Mutating a Minibinder Against an HMA Domain

The starting design is a 65-residue helical minibinder that rests its third helix and the following loop against an HMA domain-containing protein from Bacteroidota. Nothing here has been made or tested; all structures and binding effects are predictions.

Target: MLLTGCAENSNKSKQTDINQADNVSVEISIEGMSCMSCVANVKKTLSDLNGIKEVKVSLENKNATLQYNPNIIPIDKIKQSINEIGYNAGTVKTLSQ

Starting design: SSAADDLRDFLEANPGFPSALKAEVKAIVDSGGSFTRDMLELYADAFPKRPDFQEAVRRIKDEMS

The binder's Leu21, Leu42, Tyr43, Ala46 and Phe47 gather around Met36 on a target helix. Its Glu41 and Asp45 pair with target Lys43, while its residues 46 to 49 run along the target's Ser58 to Glu60. Each round mutates the parent sequence, meaning the best design so far.

Q: Binder Ala46 touches target Met36 and hydrogen-bonds to the backbone of Leu59 and Glu60, while binder Ala56 has no steady contact. How does A46S/A56L compare with the parent sequence?

A: It falls short in predicted affinity and is dropped. No reliable pose emerges to show which mutation is responsible.

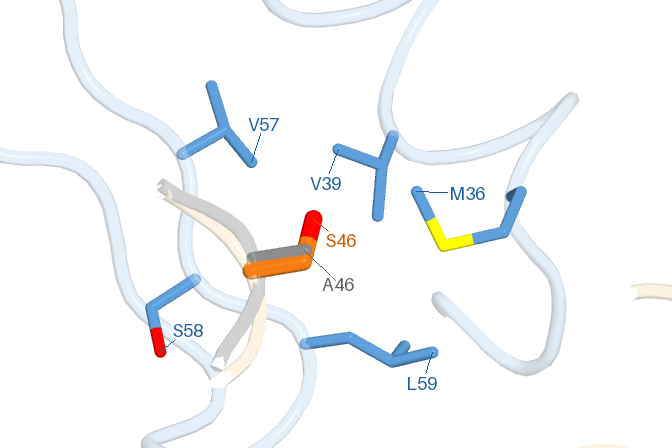
A46S near target Met36, Val57 and Leu59, with the old side chain gray, the new one orange and target residues blue. Here and below, any dashes link polar atoms that lie close in one sampled model; the text counts only contacts that most of the models share.

Q: Binder Lys49 lies against target Glu60 and makes a backbone hydrogen bond with it; binder Asp52 sits outside the interface. Does K49N/D52E weaken the interaction?

A: No, the predicted interaction tightens, and this becomes the parent sequence. Asn49 keeps the Glu60 contacts and adds a hydrogen bond to target Asn61, though binder Phe47 leaves Glu60. The new bond may help, but Glu52 could also contribute without touching the target.

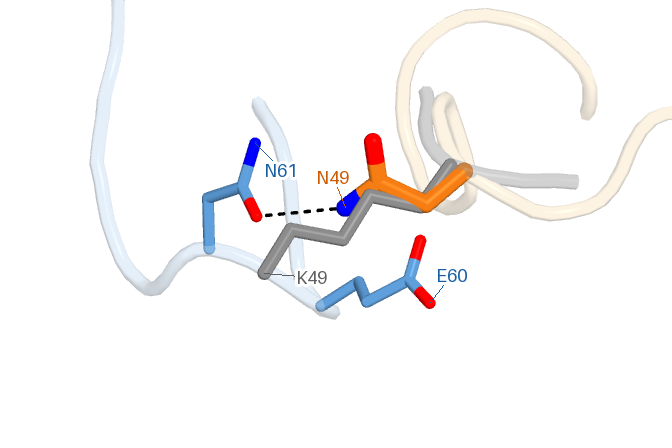
K49N beside target Glu60 and Asn61.

Q: Binder Leu42, Tyr43 and Phe47 all meet target Met36, and binder Arg50 grazes target Glu60. Would L42K/Y43I/F47K/R50Y be a stronger or weaker candidate?

A: Far weaker, by prediction, with no dependable pose. Placing lysines against a nonpolar patch is a plausible cause, though the four mutations cannot be separated.

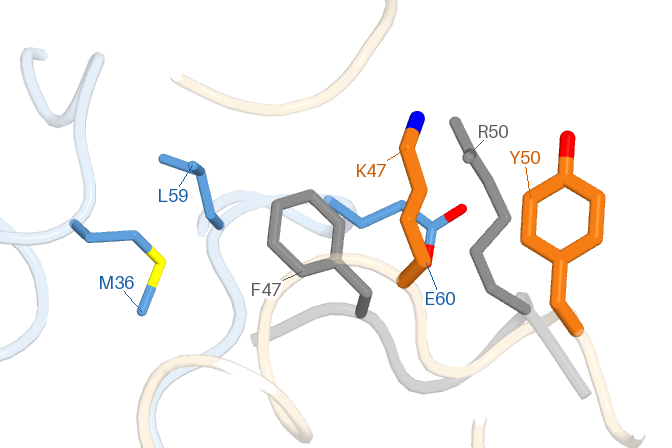
F47K and R50Y overlaid on the parent pose, near target Met36, Leu59 and Glu60.

Q: Binder Asn49 hydrogen-bonds to target Glu60 and Asn61. How does N49H measure up?

A: Its predicted affinity falls short of the parent's. Histidine keeps those bonds, and the binder gains contacts with target Ser58 and Glu60, but its Leu42 and Phe47 lose target Met36. The larger ring may shift the binder off that nonpolar contact.

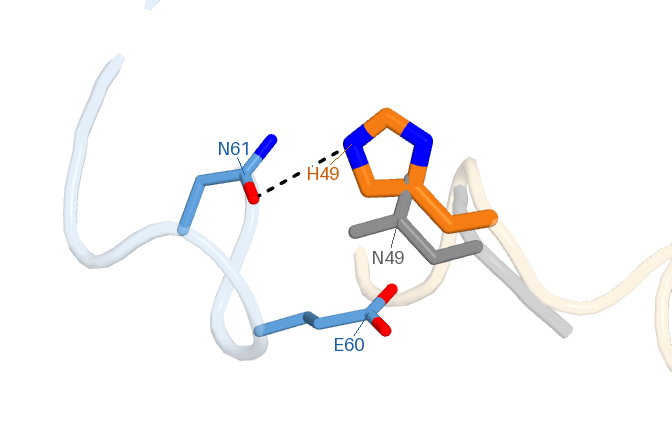
N49H beside target Glu60 and Asn61.

Q: Binder Glu41 forms a salt bridge with target Lys43. Does E41Q weaken the interaction?

A: Yes, modelled binding weakens. Gln41 only brushes Lys43. Glutamine is about the size of glutamate but neutral, so the charge is probably what matters.

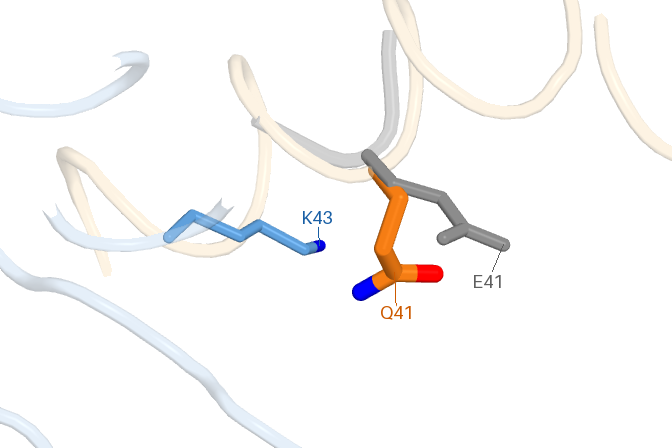
E41Q beside target Lys43.

Q: Binder Asp45 pairs with target Lys43 and touches Lys56, while binder Phe47 rests on target Met36 and Leu59. Would D45V/F47D bind more strongly or more weakly?

A: Much more weakly, the prediction says, and no clear pose forms. The pair removes an acid beside a lysine and adds one among nonpolar groups; either could be costly.

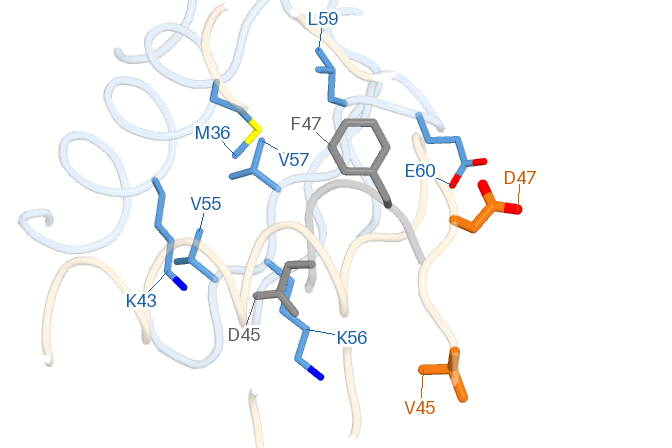
D45V and F47D overlaid on the parent pose, near target Met36, Lys43, Lys56 and Leu59.

Q: Ala20, in the binder's second helix, has no steady target contact. How does A20S compare with the parent sequence?

A: It far outperforms the parent in predicted affinity and is carried forward. Ser20 hydrogen-bonds to the backbone of target Met36, although binder Phe47 loses touch with that residue. The small hydroxyl probably anchors the second helix with little need for extra room.

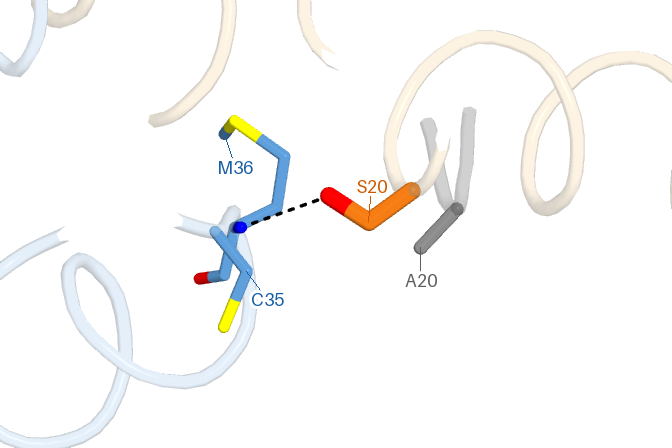
A20S beside target Cys35 and Met36.

Q: Binder Leu42 nestles among target Met36, Val39, Ala40 and Lys43, and binder Pro48 lies on target Ser58 and Glu60. Does L42F/P48R weaken the interaction?

A: Yes, predicted binding drops sharply, leaving no trustworthy pose. Phenylalanine may crowd the target helix, or the binder's loop may miss proline's rigidity.

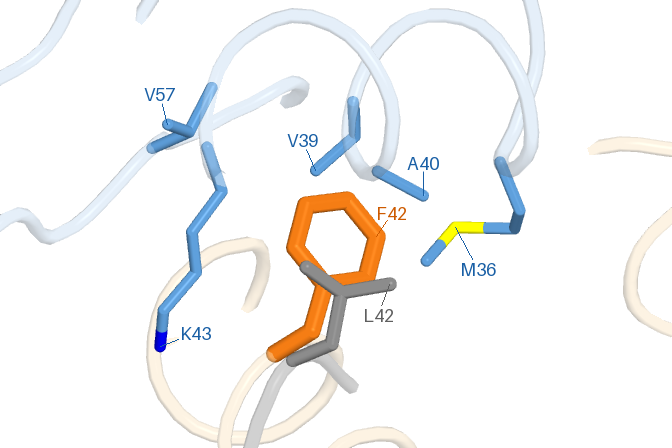
L42F overlaid on the parent pose, among target Met36, Val39, Ala40 and Lys43.

Q: Binder Ser20 bonds to target Met36, and binder Leu42 leans on the same target helix. Would S20A/L42A be a stronger or weaker candidate?

A: Far weaker, as computed, with no settled pose. The earlier parent sequence docked with Ala20 and differs from this variant only at position 42, so leucine's bulk seems necessary to seat the binder.

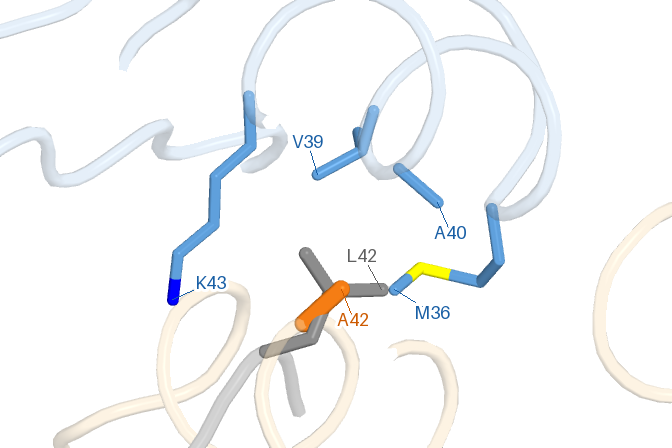
L42A among target Met36, Val39, Ala40 and Lys43.

Q: The binder's Ser20 bonds to target Met36, its Asn49 bonds to target Glu60 and Asn61, its Arg50 skims Glu60, and its Asp38 has no steady partner. How does S20A/D38E/N49D/R50K fare?

A: It trails the parent in predicted affinity. Lys50 gains a salt bridge to Glu60, and Glu38 stays clear of the target. The Met36 and Asn61 bonds vanish, as does a contact between binder Pro18 and target Leu59, and Asp49 puts like charge beside Glu60. These costs seem to outweigh the bridge.

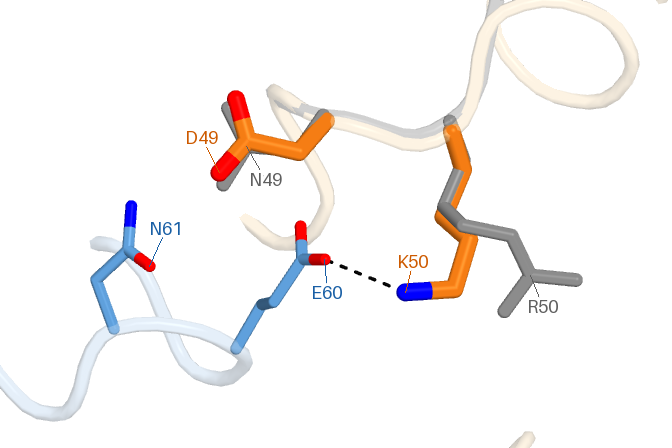
N49D and R50K beside target Glu60 and Asn61.

Q: Binder Pro48 and Asn49 together contact target Ser58, Glu60 and Asn61. Does P48S/N49T loosen the interaction?

A: Yes, greatly, in the model. Ser48 makes no lasting contact, and Thr49 hardly reaches Glu60 and Asn61. Binder Pro18, Ser20 and Glu41 also lose contacts, though Phe47 regains Glu60, suggesting that this loop helps position the whole binder.

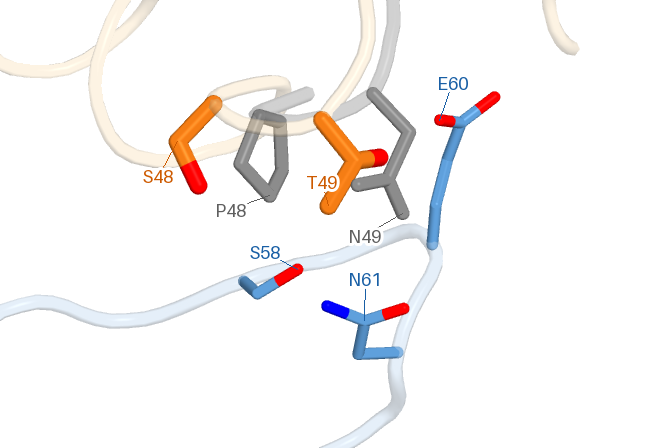
P48S and N49T near target Ser58, Glu60 and Asn61.

Q: Lys26 and Ala56, in the binder's second and fourth helices, make no steady target contact. Would K26R/A56L be stronger or weaker?

A: Stronger, by prediction, and both mutations are kept. Neither new residue engages the target, so contacts do not explain the gain. Since A56L is tolerated here, A46S becomes the likelier culprit in the first round.

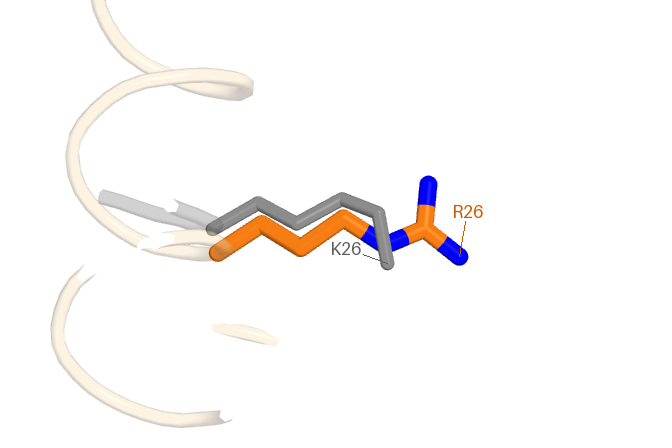
K26R, with no target residue close enough to draw.

Q: Binder Phe10, Ser19, Met39 and Lys61, one in each helix, also lack steady target contacts. How does F10Y/S19E/M39Q/K61A compare?

A: It beats the parent sequence in predicted affinity and replaces it. All four positions stay off the interface, leaving the cause unclear.

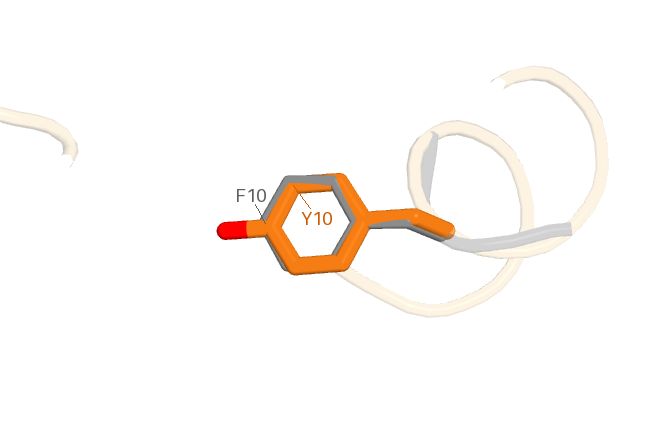
F10Y, with no target residue close enough to draw.

Q: Binder Leu21 touches target Met36, and binder Asp45 meets target Lys43 and Lys56. Does L21V/D45S weaken the interaction?

A: Yes, the predicted loss is large. Both smaller side chains merely graze the target, and the Asp45 salt bridge is gone. Binder Ser20 and Leu42 also lose Met36, and Pro18 loses target Leu59, as though the whole interface loosens.

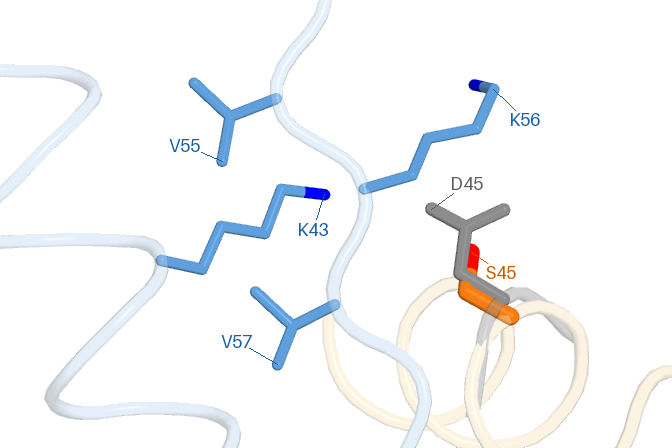
D45S near target Lys43, Lys56 and Val57.

Q: Binder Leu21 sits against target Met36, and binder Pro48 against target Ser58 and Glu60. Would L21F/P48I be a stronger or weaker candidate?

A: Much weaker, as modelled. Phe21 still reaches Met36, but neighbouring Ser20 loses its hydrogen bond, perhaps displaced by the ring. Ile48 trades proline's packing for a backbone hydrogen bond to Glu60. Either mutation could be responsible.

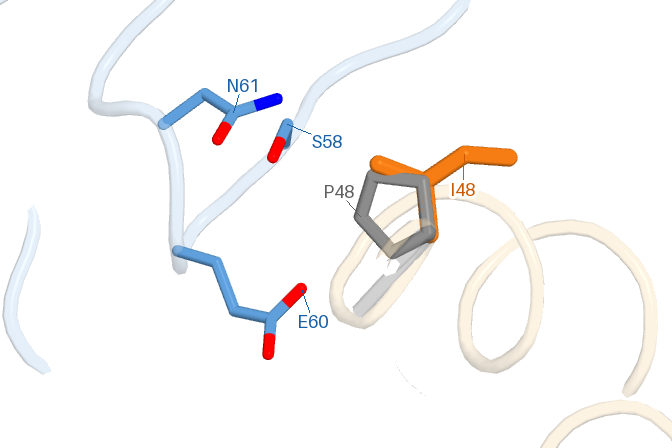
P48I near target Ser58, Glu60 and Asn61.

Q: Binder Ser20 now touches target Cys35 as well as bonding to Met36, and binder Asp45 pairs with target Lys43. How does S20Q/D45N compare with the parent sequence?

A: It falls short in computed affinity. Gln20, probably too long for serine's bond, only skims target Cys35, Met36 and Ser37. Asn45 still touches target Lys56 but lacks the charge for a salt bridge.

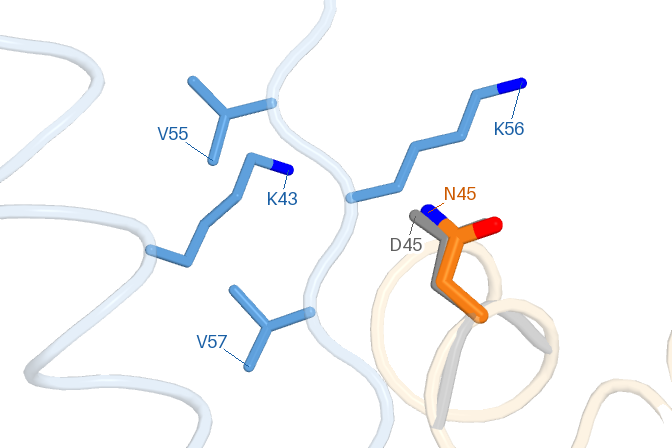
D45N near target Lys43 and Lys56.

Q: Binder Ala46 touches target Met36, and its backbone now hydrogen-bonds along target Val57 to Glu60. Does A46Y weaken the interaction?

A: Yes, severely, according to the prediction, and no convincing pose remains. Backbones this close together probably leave no room for a tyrosine ring.

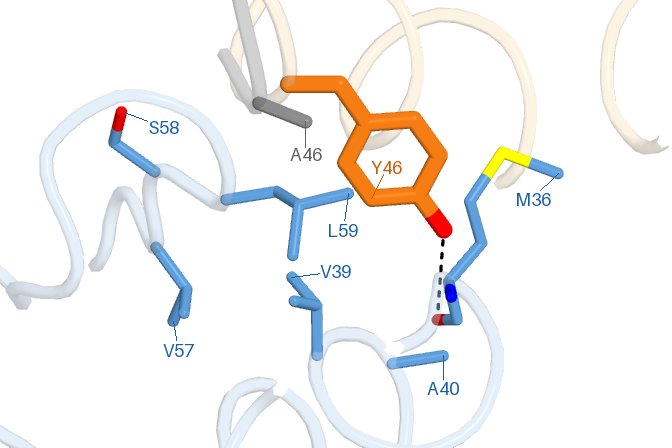
A46Y among target Met36, Val39, Val57 and Leu59.

Q: Binder Ala46 holds that same stretch of target backbone, and binder Phe47 rests on target Leu59. Would A46I/F47I be stronger or weaker?

A: Far weaker, by prediction, without a reliable pose. Both positions remain nonpolar, so shape is the likely problem: isoleucine branches close to the backbone.

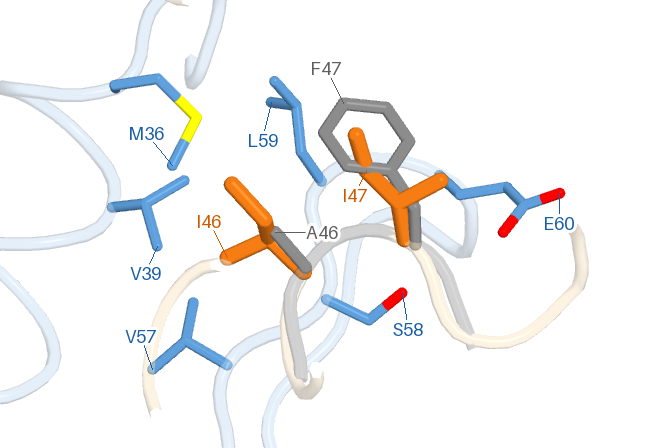
A46I and F47I overlaid on the parent pose, near target Met36, Val57, Leu59 and Glu60.

Q: Binder Leu21 and Ala46 both contact target Met36. How does L21F/A46K measure up?

A: It falls far below the parent in predicted affinity, and its placement is uncertain. Lysine probably crowds position 46, though Phe21 may share the blame.

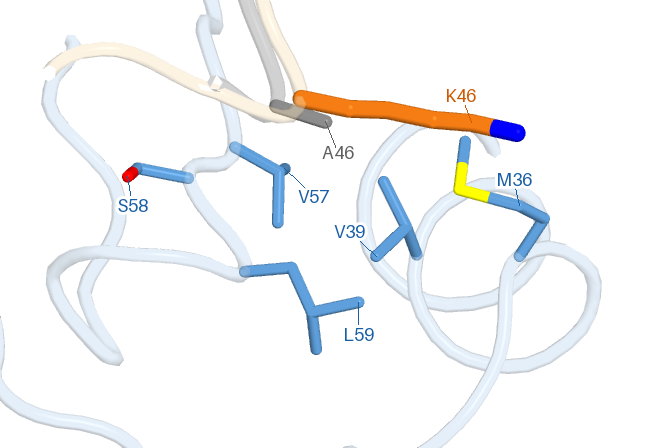
A46K overlaid on the parent pose, near target Met36, Val39, Val57 and Leu59.

The best design carries F10Y/S19E/A20S/K26R/M39Q/K49N/D52E/A56L/K61A. It is predicted to bind far better than the starting design, with a confidently modelled interface.

Final design: SSAADDLRDYLEANPGFPESLKAEVRAIVDSGGSFTRDQLELYADAFPNRPEFQELVRRIADEMS

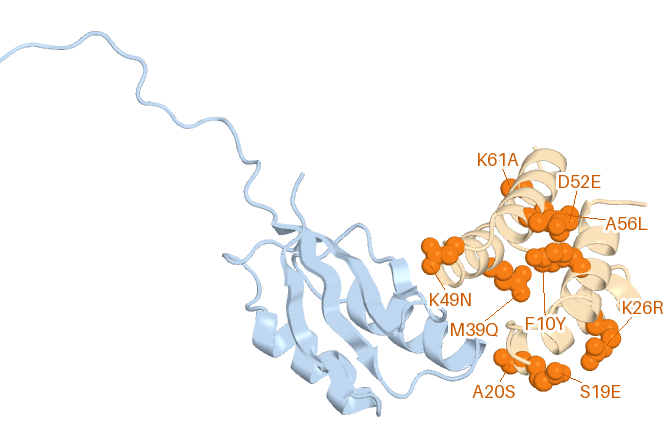
The final complex, with the target pale blue, the binder pale orange and side chains that differ from the start as orange spheres.

The predictions favor a binder that fits closely around target Met36 and follows the target backbone from Val57 to Glu60. That means leucines at binder positions 21 and 42, with Tyr43 and Phe47 alongside, and a small alanine at 46; every variant replacing that alanine fares worse. Serine at binder position 20, reaching the Met36 backbone, is the one gain traced to a single mutation.

Around this centre, the predictions favor acids at binder positions 41 and 45 facing target Lys43, proline at 48, and asparagine at 49 facing target Glu60 and Asn61. Several of these preferences rest only on combined mutations. The changes they argue against are adding charge to the nonpolar patch, neutralizing either acid, resizing the leucines, replacing the loop proline and putting bulk at position 46.